# Mutating a minibinder against guanylate kinase

The target is guanylate kinase from Pasteurellaceae, possibly a single domain of it.

Target sequence: MKTIFILPPSREELKKRLVGRGQDSEETIAKRMAEAKSEISHYSEFDYVIVNDDFQQALSELKAILTAERLKLASQEIRHKALIEQLLAK

Starting binder: EPYYDFDNAPWSVIGDNGNQIFLKDENDNVLGLYRDGDSDEYNAPLAGDPKKRFRARILEKTKDSIIVRLRDKNGKKYRVKAVPSPDIKIKPAQ

Modelled complex:
Amino acid sequence: MKTIFILPPSREELKKRLVGRGQDSEETIAKRMAEAKSEISHYSEFDYVIVNDDFQQALSELKAILTAERLKLASQEIRHKALIEQLLAK
Amino acid sequence: EPYYDFDNAPWSVIGDNGNQIFLKDENDNVLGLYRDGDSDEYNAPLAGDPKKRFRARILEKTKDSIIVRLRDKNGKKYRVKAVPSPDIKIKPAQ
């Protein structure tokens, strides 16, 4: 299992995204900001980190991570076992 | 032109916090669903292909699967069934 953490690009953008979910009180928004900060404090427990500023850039980076993981030798040996056996046959 | 088999390909859910849902197919094509306000609709760009953008709606959601209807800019509709990924987990902070 590989894990990827996606960060907002700034505190201001994090707050904006939290406010945009509803019409919550300032107290509720502050609680959500504190919860988000607590979750972000665990960033170093993840295998990868992406900053989600531009949606397409972040998605392209996510795809790049997935592609790189798929291309690891251990994975490719399993996926292409028949081909490798064919190429190594007599 | 890359081939995308939305209706027949296996998809997996690699991240879901309600407002952002990330799906991948077996070739690691990634569909990012970004909730439009508090509605039941999402903007759904496809990774690495800015010309392929969809509107998405969740048709059914259980702990075991999600069914999403995609609609492209021409109005063509696709159905994606995705199950939780065993290999990759994404945590959107928001």

Every structure and binding outcome here comes from computation, and none has been measured.

## The paired strands and the helical face

Step 1. Do K91->R and P92->T give the binder better predicted affinity than its parent, the best design so far?

Prediction: Yes, better affinity. Binder position 91 lies on a strand that pairs with the target's first strand. Arginine keeps the backbone hydrogen bonds to target I4 and I6 and still lies against F5 and F46, though it leaves E39. In the adjoining loop, T92 rests on target I6, which proline only grazed, so the gain may come from a closer fit there. Both mutations carry forward.

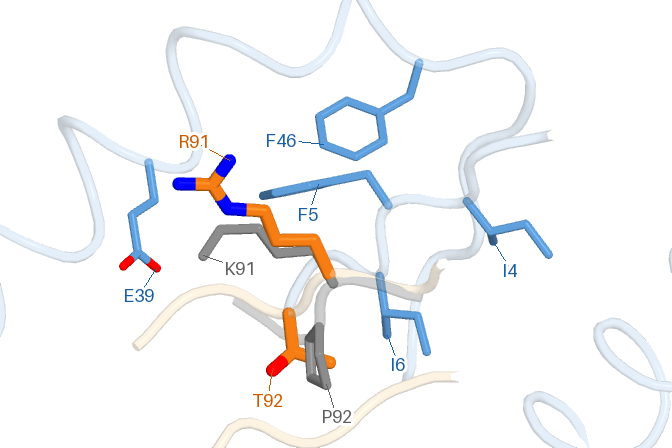
K91->R and P92->T near target I4, F5, I6, E39 and F46, with old side chains gray, new ones orange and target residues blue. Only one of the repeated predictions is pictured each time, with dashes for its possible hydrogen bonds; only those that persist from model to model count as bonds in the text.

Step 2. Rate K89->A with R91->K: helps, hurts or neutral?

Prediction: Neutral. Binder A89 makes the same backbone bonds to target K2 and I4 that lysine did, so that side chain seems dispensable. K91 forms a salt bridge with target E39, to no net benefit. This points tentatively to threonine as the useful part of step 1. The parent stays.

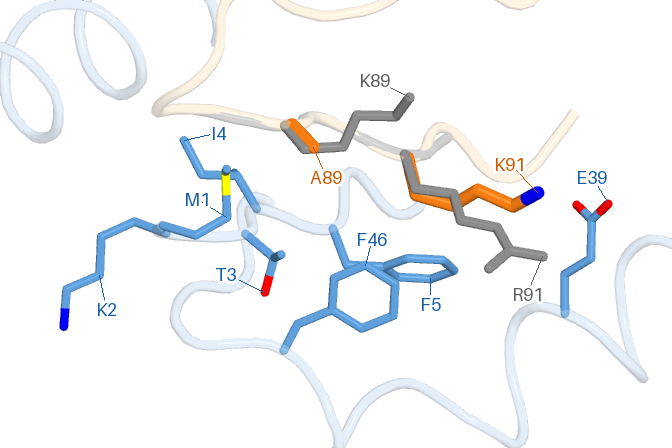
R91->K and K89->A beside target K2, I4, F5, E39 and F46.

Step 3. What is your best estimate: do V30->Y, A47->T and D87->F strengthen, weaken or preserve binding?

Prediction: They weaken it. Binder Y30 spreads over more of the target helix, adding L59 and L66, while T47 loses target K63 and F87 keeps only the backbone bond to target K2. Meanwhile binder F22 loses target I6, L59 and L62. The added bulk may lift this phenylalanine off its hydrophobic patch. The parent stays.

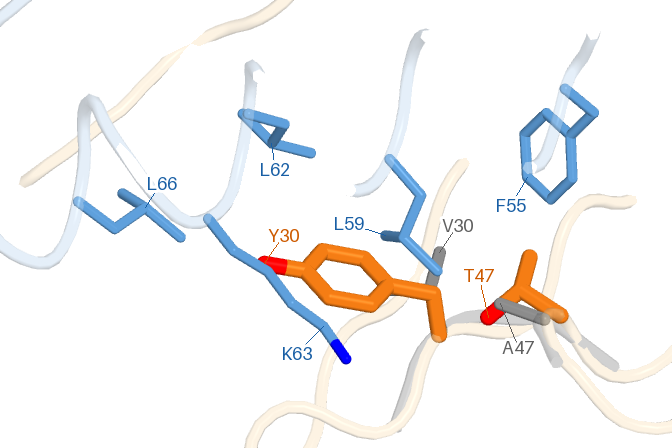
V30->Y and A47->T by target L59, L62, K63 and L66, with the old binder overlaid on the new pose.

Step 4. Summarise the binding consequence of P45->S, L46->E and D49->T.

Prediction: Unaltered binding. Binder position 45 trades nonpolar contact with target L59 for a hydrogen bond to Q56, plausibly an even exchange. Binder position 46 only brushes target Q56 in either form, and position 49 makes no lasting contact. Nothing carries forward.

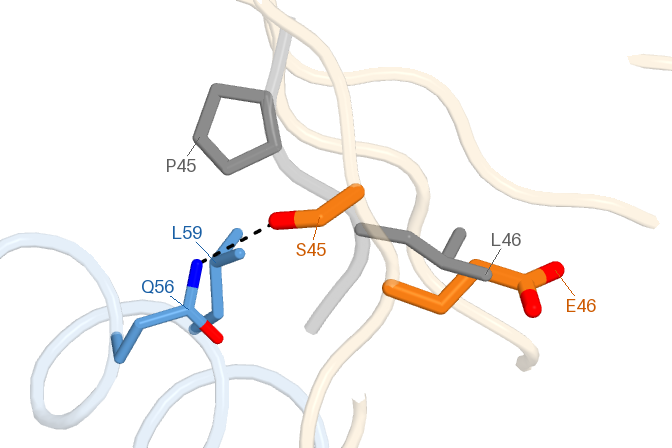
P45->S and L46->E near target Q56 and L59.

Step 5. Would you expect A47->H and D87->W to help the binder engage the target?

Prediction: No, they should hinder engagement. Binder W87 gains contact with target L66 and E69, and H47 reaches target F55 while leaving K63. Binder F22 again loses target I6, L59 and L62. As in step 3, a larger residue at 47 may be disturbing the central fit, although position 87 changes in both. The parent stays.

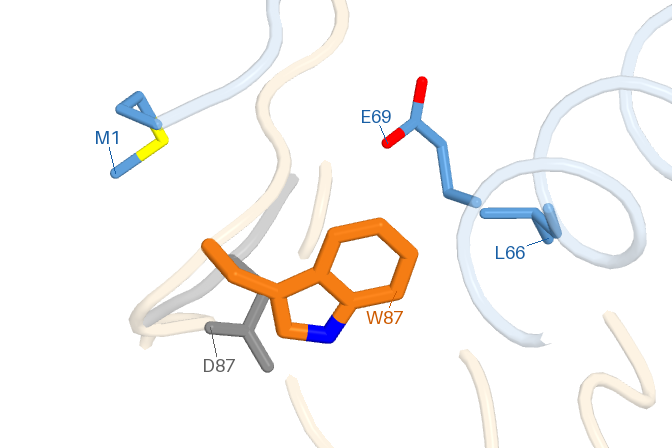
D87->W near target M1, L66 and E69.

Step 6. True or false: relative to the parent, I14->V, K24->M and A47->Y would favor binding.

Prediction: False; they would strongly disfavor it. Binder V14 loses a faint touch on target L62 and L66, and M24 covers L66 as lysine did. Y47 hydrogen-bonds to the backbone of target S60, but binder N29 and V30 both lose target K63. The ring may crowd this stretch of helix. The parent stays.

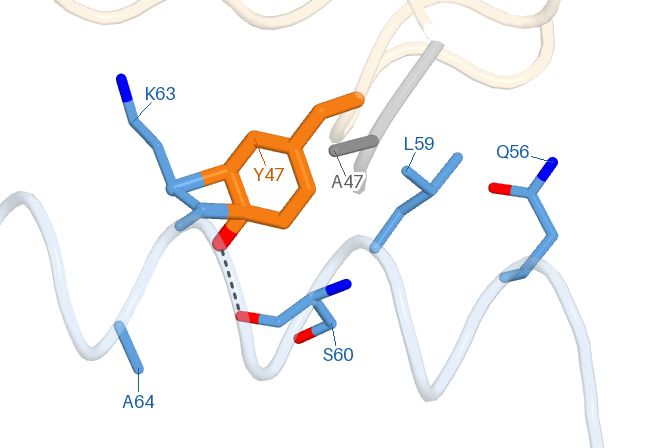
A47->Y among target Q56, L59, S60 and K63.

Step 7. Do V30->K and T92->H improve on the parent's predicted affinity?

Prediction: No, far poorer affinity. The complex cannot be modelled reliably, so the new contacts are unknown. In the parent, binder V30 sits against target L62 and K63, where a lysine could bring like charges together. T92 rests on target I6, where histidine may fit badly. Either could be responsible, and the parent stays.

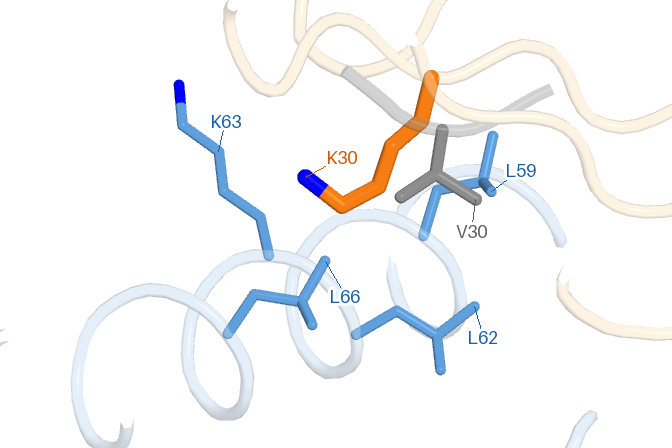
V30->K near target L59, L62, K63 and L66.

Step 8. Rate A47->F with A93->S: helps, hurts or neutral?

Prediction: Hurts badly. Binder F47 takes up target L59 and L62, while binder F22 loses I6 and L62, as though the rings compete for one surface. Binder V30 also loses target K63. In the binder's tail, the more polar S93 keeps target I40 but loses F5, which may add to the cost. The parent stays.

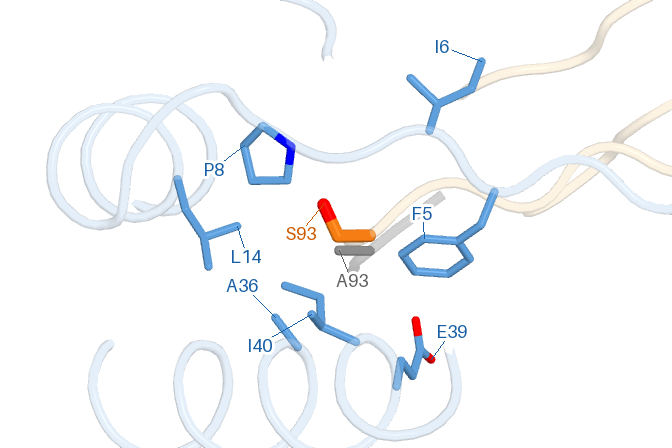
A93->S near target F5, A36, E39 and I40.

Step 9. By your best estimate, do I88->L, I90->L and T92->I strengthen, weaken or preserve binding?

Prediction: They weaken it. Binder L88 adds target K2 and I4 to its contact with L66, L90 keeps target I4, I6 and L62, and I92 stays on I6. These contacts do not explain the decline. One possibility is that isoleucine, branched close to the backbone, suits the strand at 88 and 90 better than leucine. The parent stays.

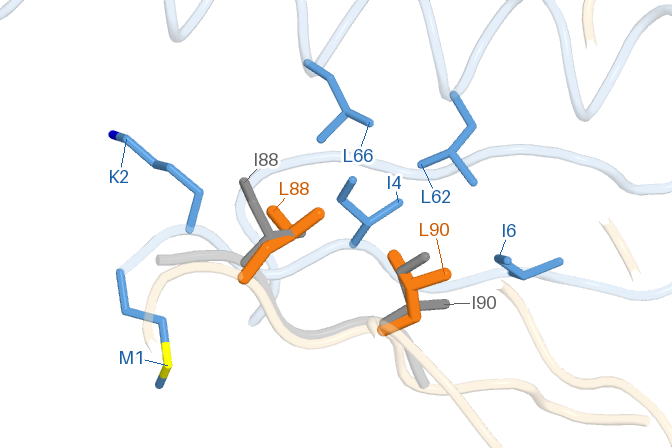
I90->L and I88->L against target K2, I4, I6, L62 and L66.

## The hydrophobic patch and its surroundings

Step 10. Summarise what F22->M and A47->I do to binding.

Prediction: Reduced binding. Binder F22 spans target I6, L59 and L62, whereas the flexible methionine only skims L62. I47 keeps target L59, but it loses K63, as do binder N29 and V30. Losing the flat ring and enlarging position 47 are both plausible causes. The parent stays.

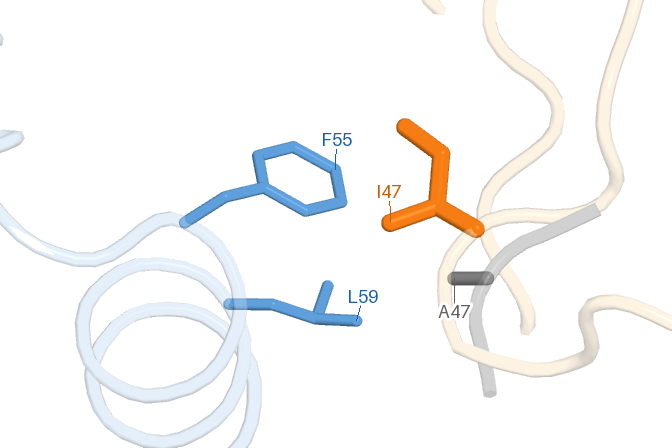
A47->I by target F55 and L59, with the old binder overlaid on the new pose.

Step 11. Would you expect D49->L, I88->L and R91->N to help engagement?

Prediction: No, they should hinder it. Binder L49 remains out of contact, L88 still meets target L66, and N91 keeps both the strand pairing and the contacts with target F5 and F46. Binder A47 loses target K63, but no clear cause emerges. I88->L is shared with step 9, making it a suspect, though it is never tested alone. The parent stays.

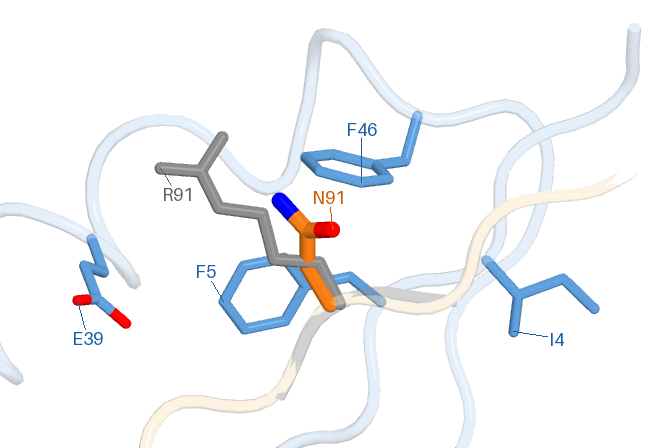
R91->N near target I4, F5, E39 and F46.

Step 12. True or false: A47->W and P86->R would favor binding over the parent.

Prediction: False; they would disfavor it. Binder W47 reaches target I6, F55 and L59, and binder F22 loses I6, L59 and L62. Binder position 86 hardly meets target M1 in either form. The likelier cause is therefore tryptophan displacing a well-seated phenylalanine. The parent stays.

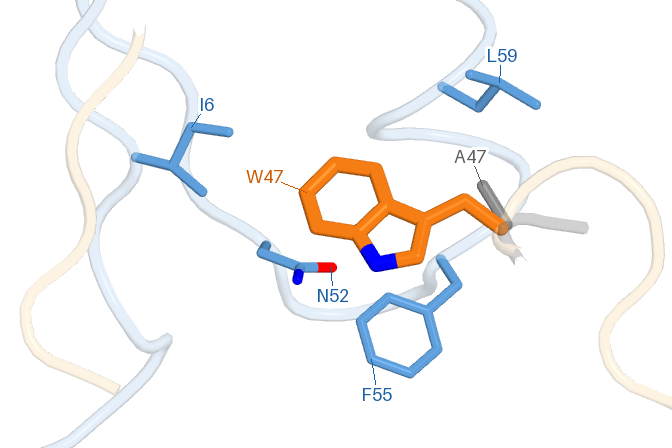
A47->W by target I6, N52, F55 and L59, with the old binder overlaid on the new pose.

Step 13. Do I14->L and D38->A give better predicted affinity than the parent has?

Prediction: Yes, better affinity. Binder L14 grazes target L62 and L66 just as isoleucine did. A38 lightly touches target R21 and G22, where aspartate had no stable contact. Binder A93 regains a backbone bond to target I6 that the starting design had, while T92 loses its packing there. Such small shifts leave the cause uncertain. Both mutations join the parent.

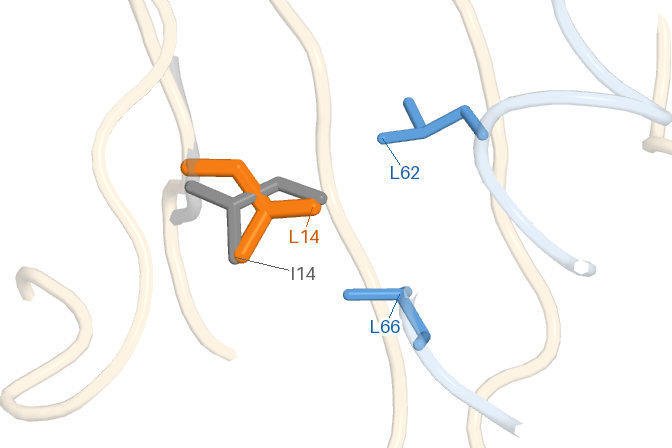
I14->L near target L62 and L66.

Step 14. Rate F22->Y with P86->L: helps, hurts or neutral?

Prediction: Hurts badly. No dependable model of the complex results. Binder P86 is peripheral, just brushing target M1, so suspicion falls on position 22. Tyrosine would bring a hydroxyl among target I6, L59 and L62, whose side chains cannot hydrogen-bond to it. The parent stays.

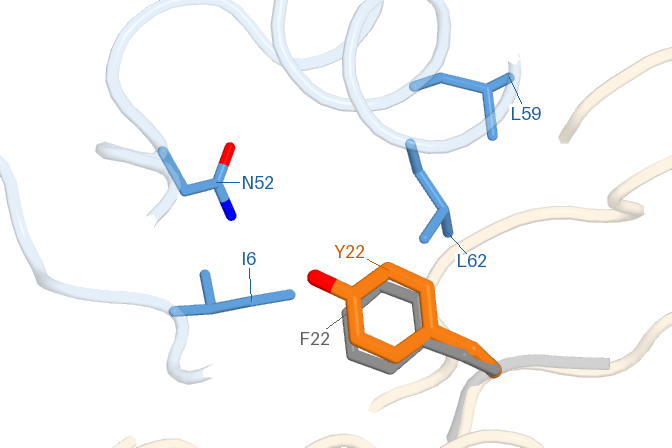
F22->Y among target I6, N52, L59 and L62.

Step 15. What is your best estimate for L14->W, N29->H and A47->V: is binding strengthened, weakened or preserved?

Prediction: Greatly weakened. Again the binder cannot be placed with confidence. In the parent, binder L14 lies near target L62 and L66, N29 hydrogen-bonds to K63, and A47 fits against L59 and K63. All three replacements are larger, so crowding along the helix is plausible, but none can be singled out. The parent stays.

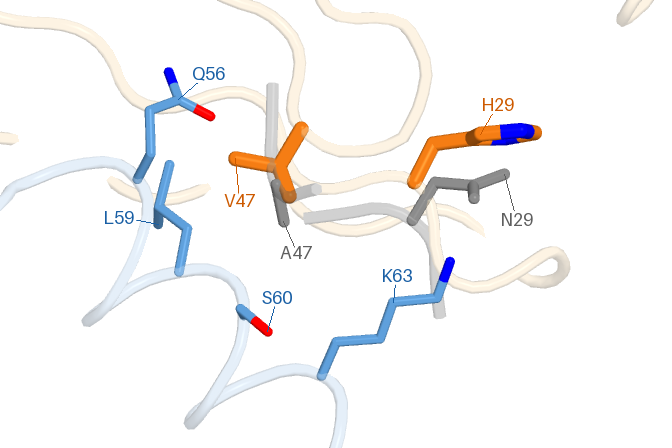
A47->V and N29->H near target Q56, L59, S60 and K63.

## The edges of the interface

Step 16. Summarise the effect on binding of N29->W, G32->S and D87->Q.

Prediction: Reduced binding. Binder W29 lies against target K63 without asparagine's hydrogen bond, S32 meets target F55 and L59, and Q87 keeps the backbone bond to K2. Binder V30 and A47 lose target K63, and F22 loses L59. The new bulk at 29 and 32 may displace better-fitting neighbors. The parent stays.

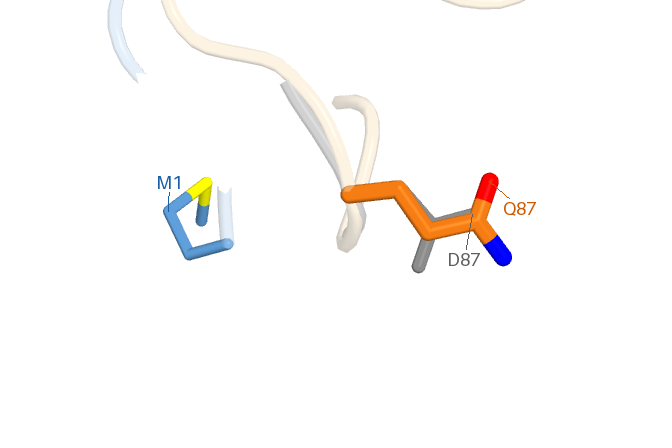
D87->Q beside target M1.

Step 17. Would you expect P50->E and R91->K to help the binder engage the target?

Prediction: No, engagement seems unaffected. Binder position 50 gives up only a glancing contact with target Q56. K91 keeps the strand pairing and forms a salt bridge with target E39, again without a gain. The cost of taking two charges out of water may offset their attraction. The parent stays.

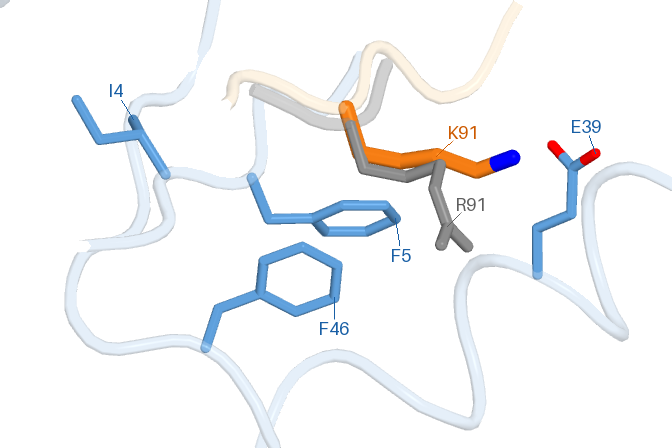
R91->K near target I4, F5, E39 and F46.

Step 18. True or false: relative to the parent, D28->E, K89->R and I90->Y would favor binding.

Prediction: False; they would strongly disfavor it. Binder E28 keeps the salt bridge to target R70, and R89 keeps its backbone bonds while adding contact with target M1. Y90, however, loses target L62, and binder A93 loses target F5 and its backbone bond to I6. Tyrosine may be too large for the space between the target's strand and helix. The parent stays.

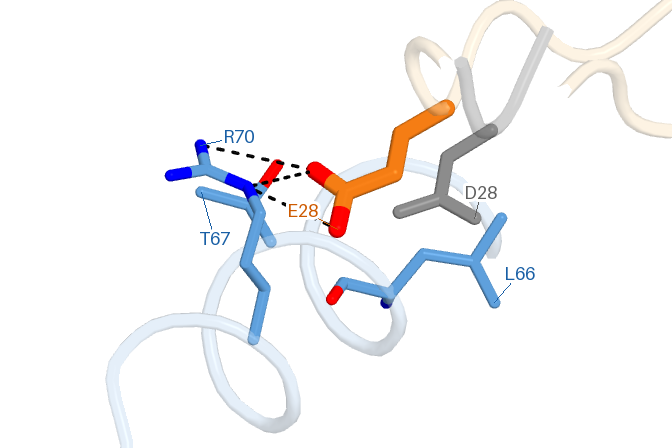
D28->E near target L66, T67 and R70.

Step 19. Do G18->P, Q20->M and Y34->Q give better predicted affinity than the parent has?

Prediction: Yes, better affinity. Binder Q20 only brushed target N52, whereas M20 settles against F55. Q34 keeps tyrosine's contact with target F55, and binder F22 and P45 now reach that ring too, although V30 loses target L62. Fuller nonpolar cover of F55 may explain the gain. Binder P18 makes no lasting contact but could stiffen its loop. All three carry forward.

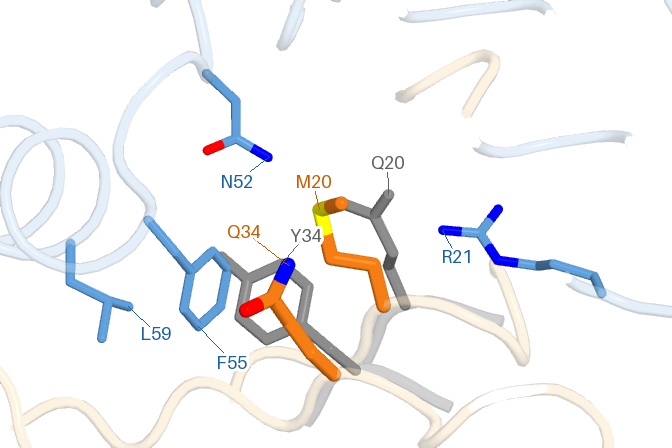
Y34->Q and Q20->M near target R21, N52, F55 and L59.

## What this target wants from a binder

The best design comes from step 19 and combines I14->L, G18->P, Q20->M, Y34->Q, D38->A, K91->R and P92->T. It is predicted to bind far better than the starting design, with a confidently modelled interface.

Final binder: EPYYDFDNAPWSVLGDNPNMIFLKDENDNVLGLQRDGASDEYNAPLAGDPKKRFRARILEKTKDSIIVRLRDKNGKKYRVKAVPSPDIKIRTAQ

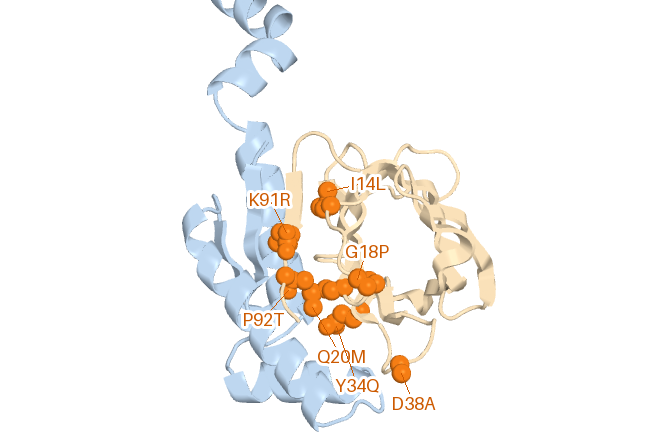
The final complex, with the target pale blue, the binder pale orange and side chains that differ from the start as orange spheres.

The predictions favor a binder strand that pairs with target K2, I4 and I6 through the backbones of residues 87, 89 and 91. Isoleucines at binder 88 and 90 reach across to target L66 and L62. Position 89 tolerates alanine, arginine and lysine serve about equally at 91, and threonine appears to suit 92.

On the hydrophobic patch, they favor binder F22 against target I6, F55, L59 and L62, with M20, Q34 and P45 around F55. Compact residues suit the helix at target L59 and K63: valine at binder 30 and, above all, alanine at 47. At the rim, the best design retains the salt bridge from binder D28 to target R70.

The main thing to avoid is bulk beside the helix. Every variant that enlarges binder position 47 is predicted to bind worse, though each also carries other mutations. The same caveat applies to replacing F22, V30, I88 or I90. New contacts seem to be a poor trade when they displace the ones at the center of the interface.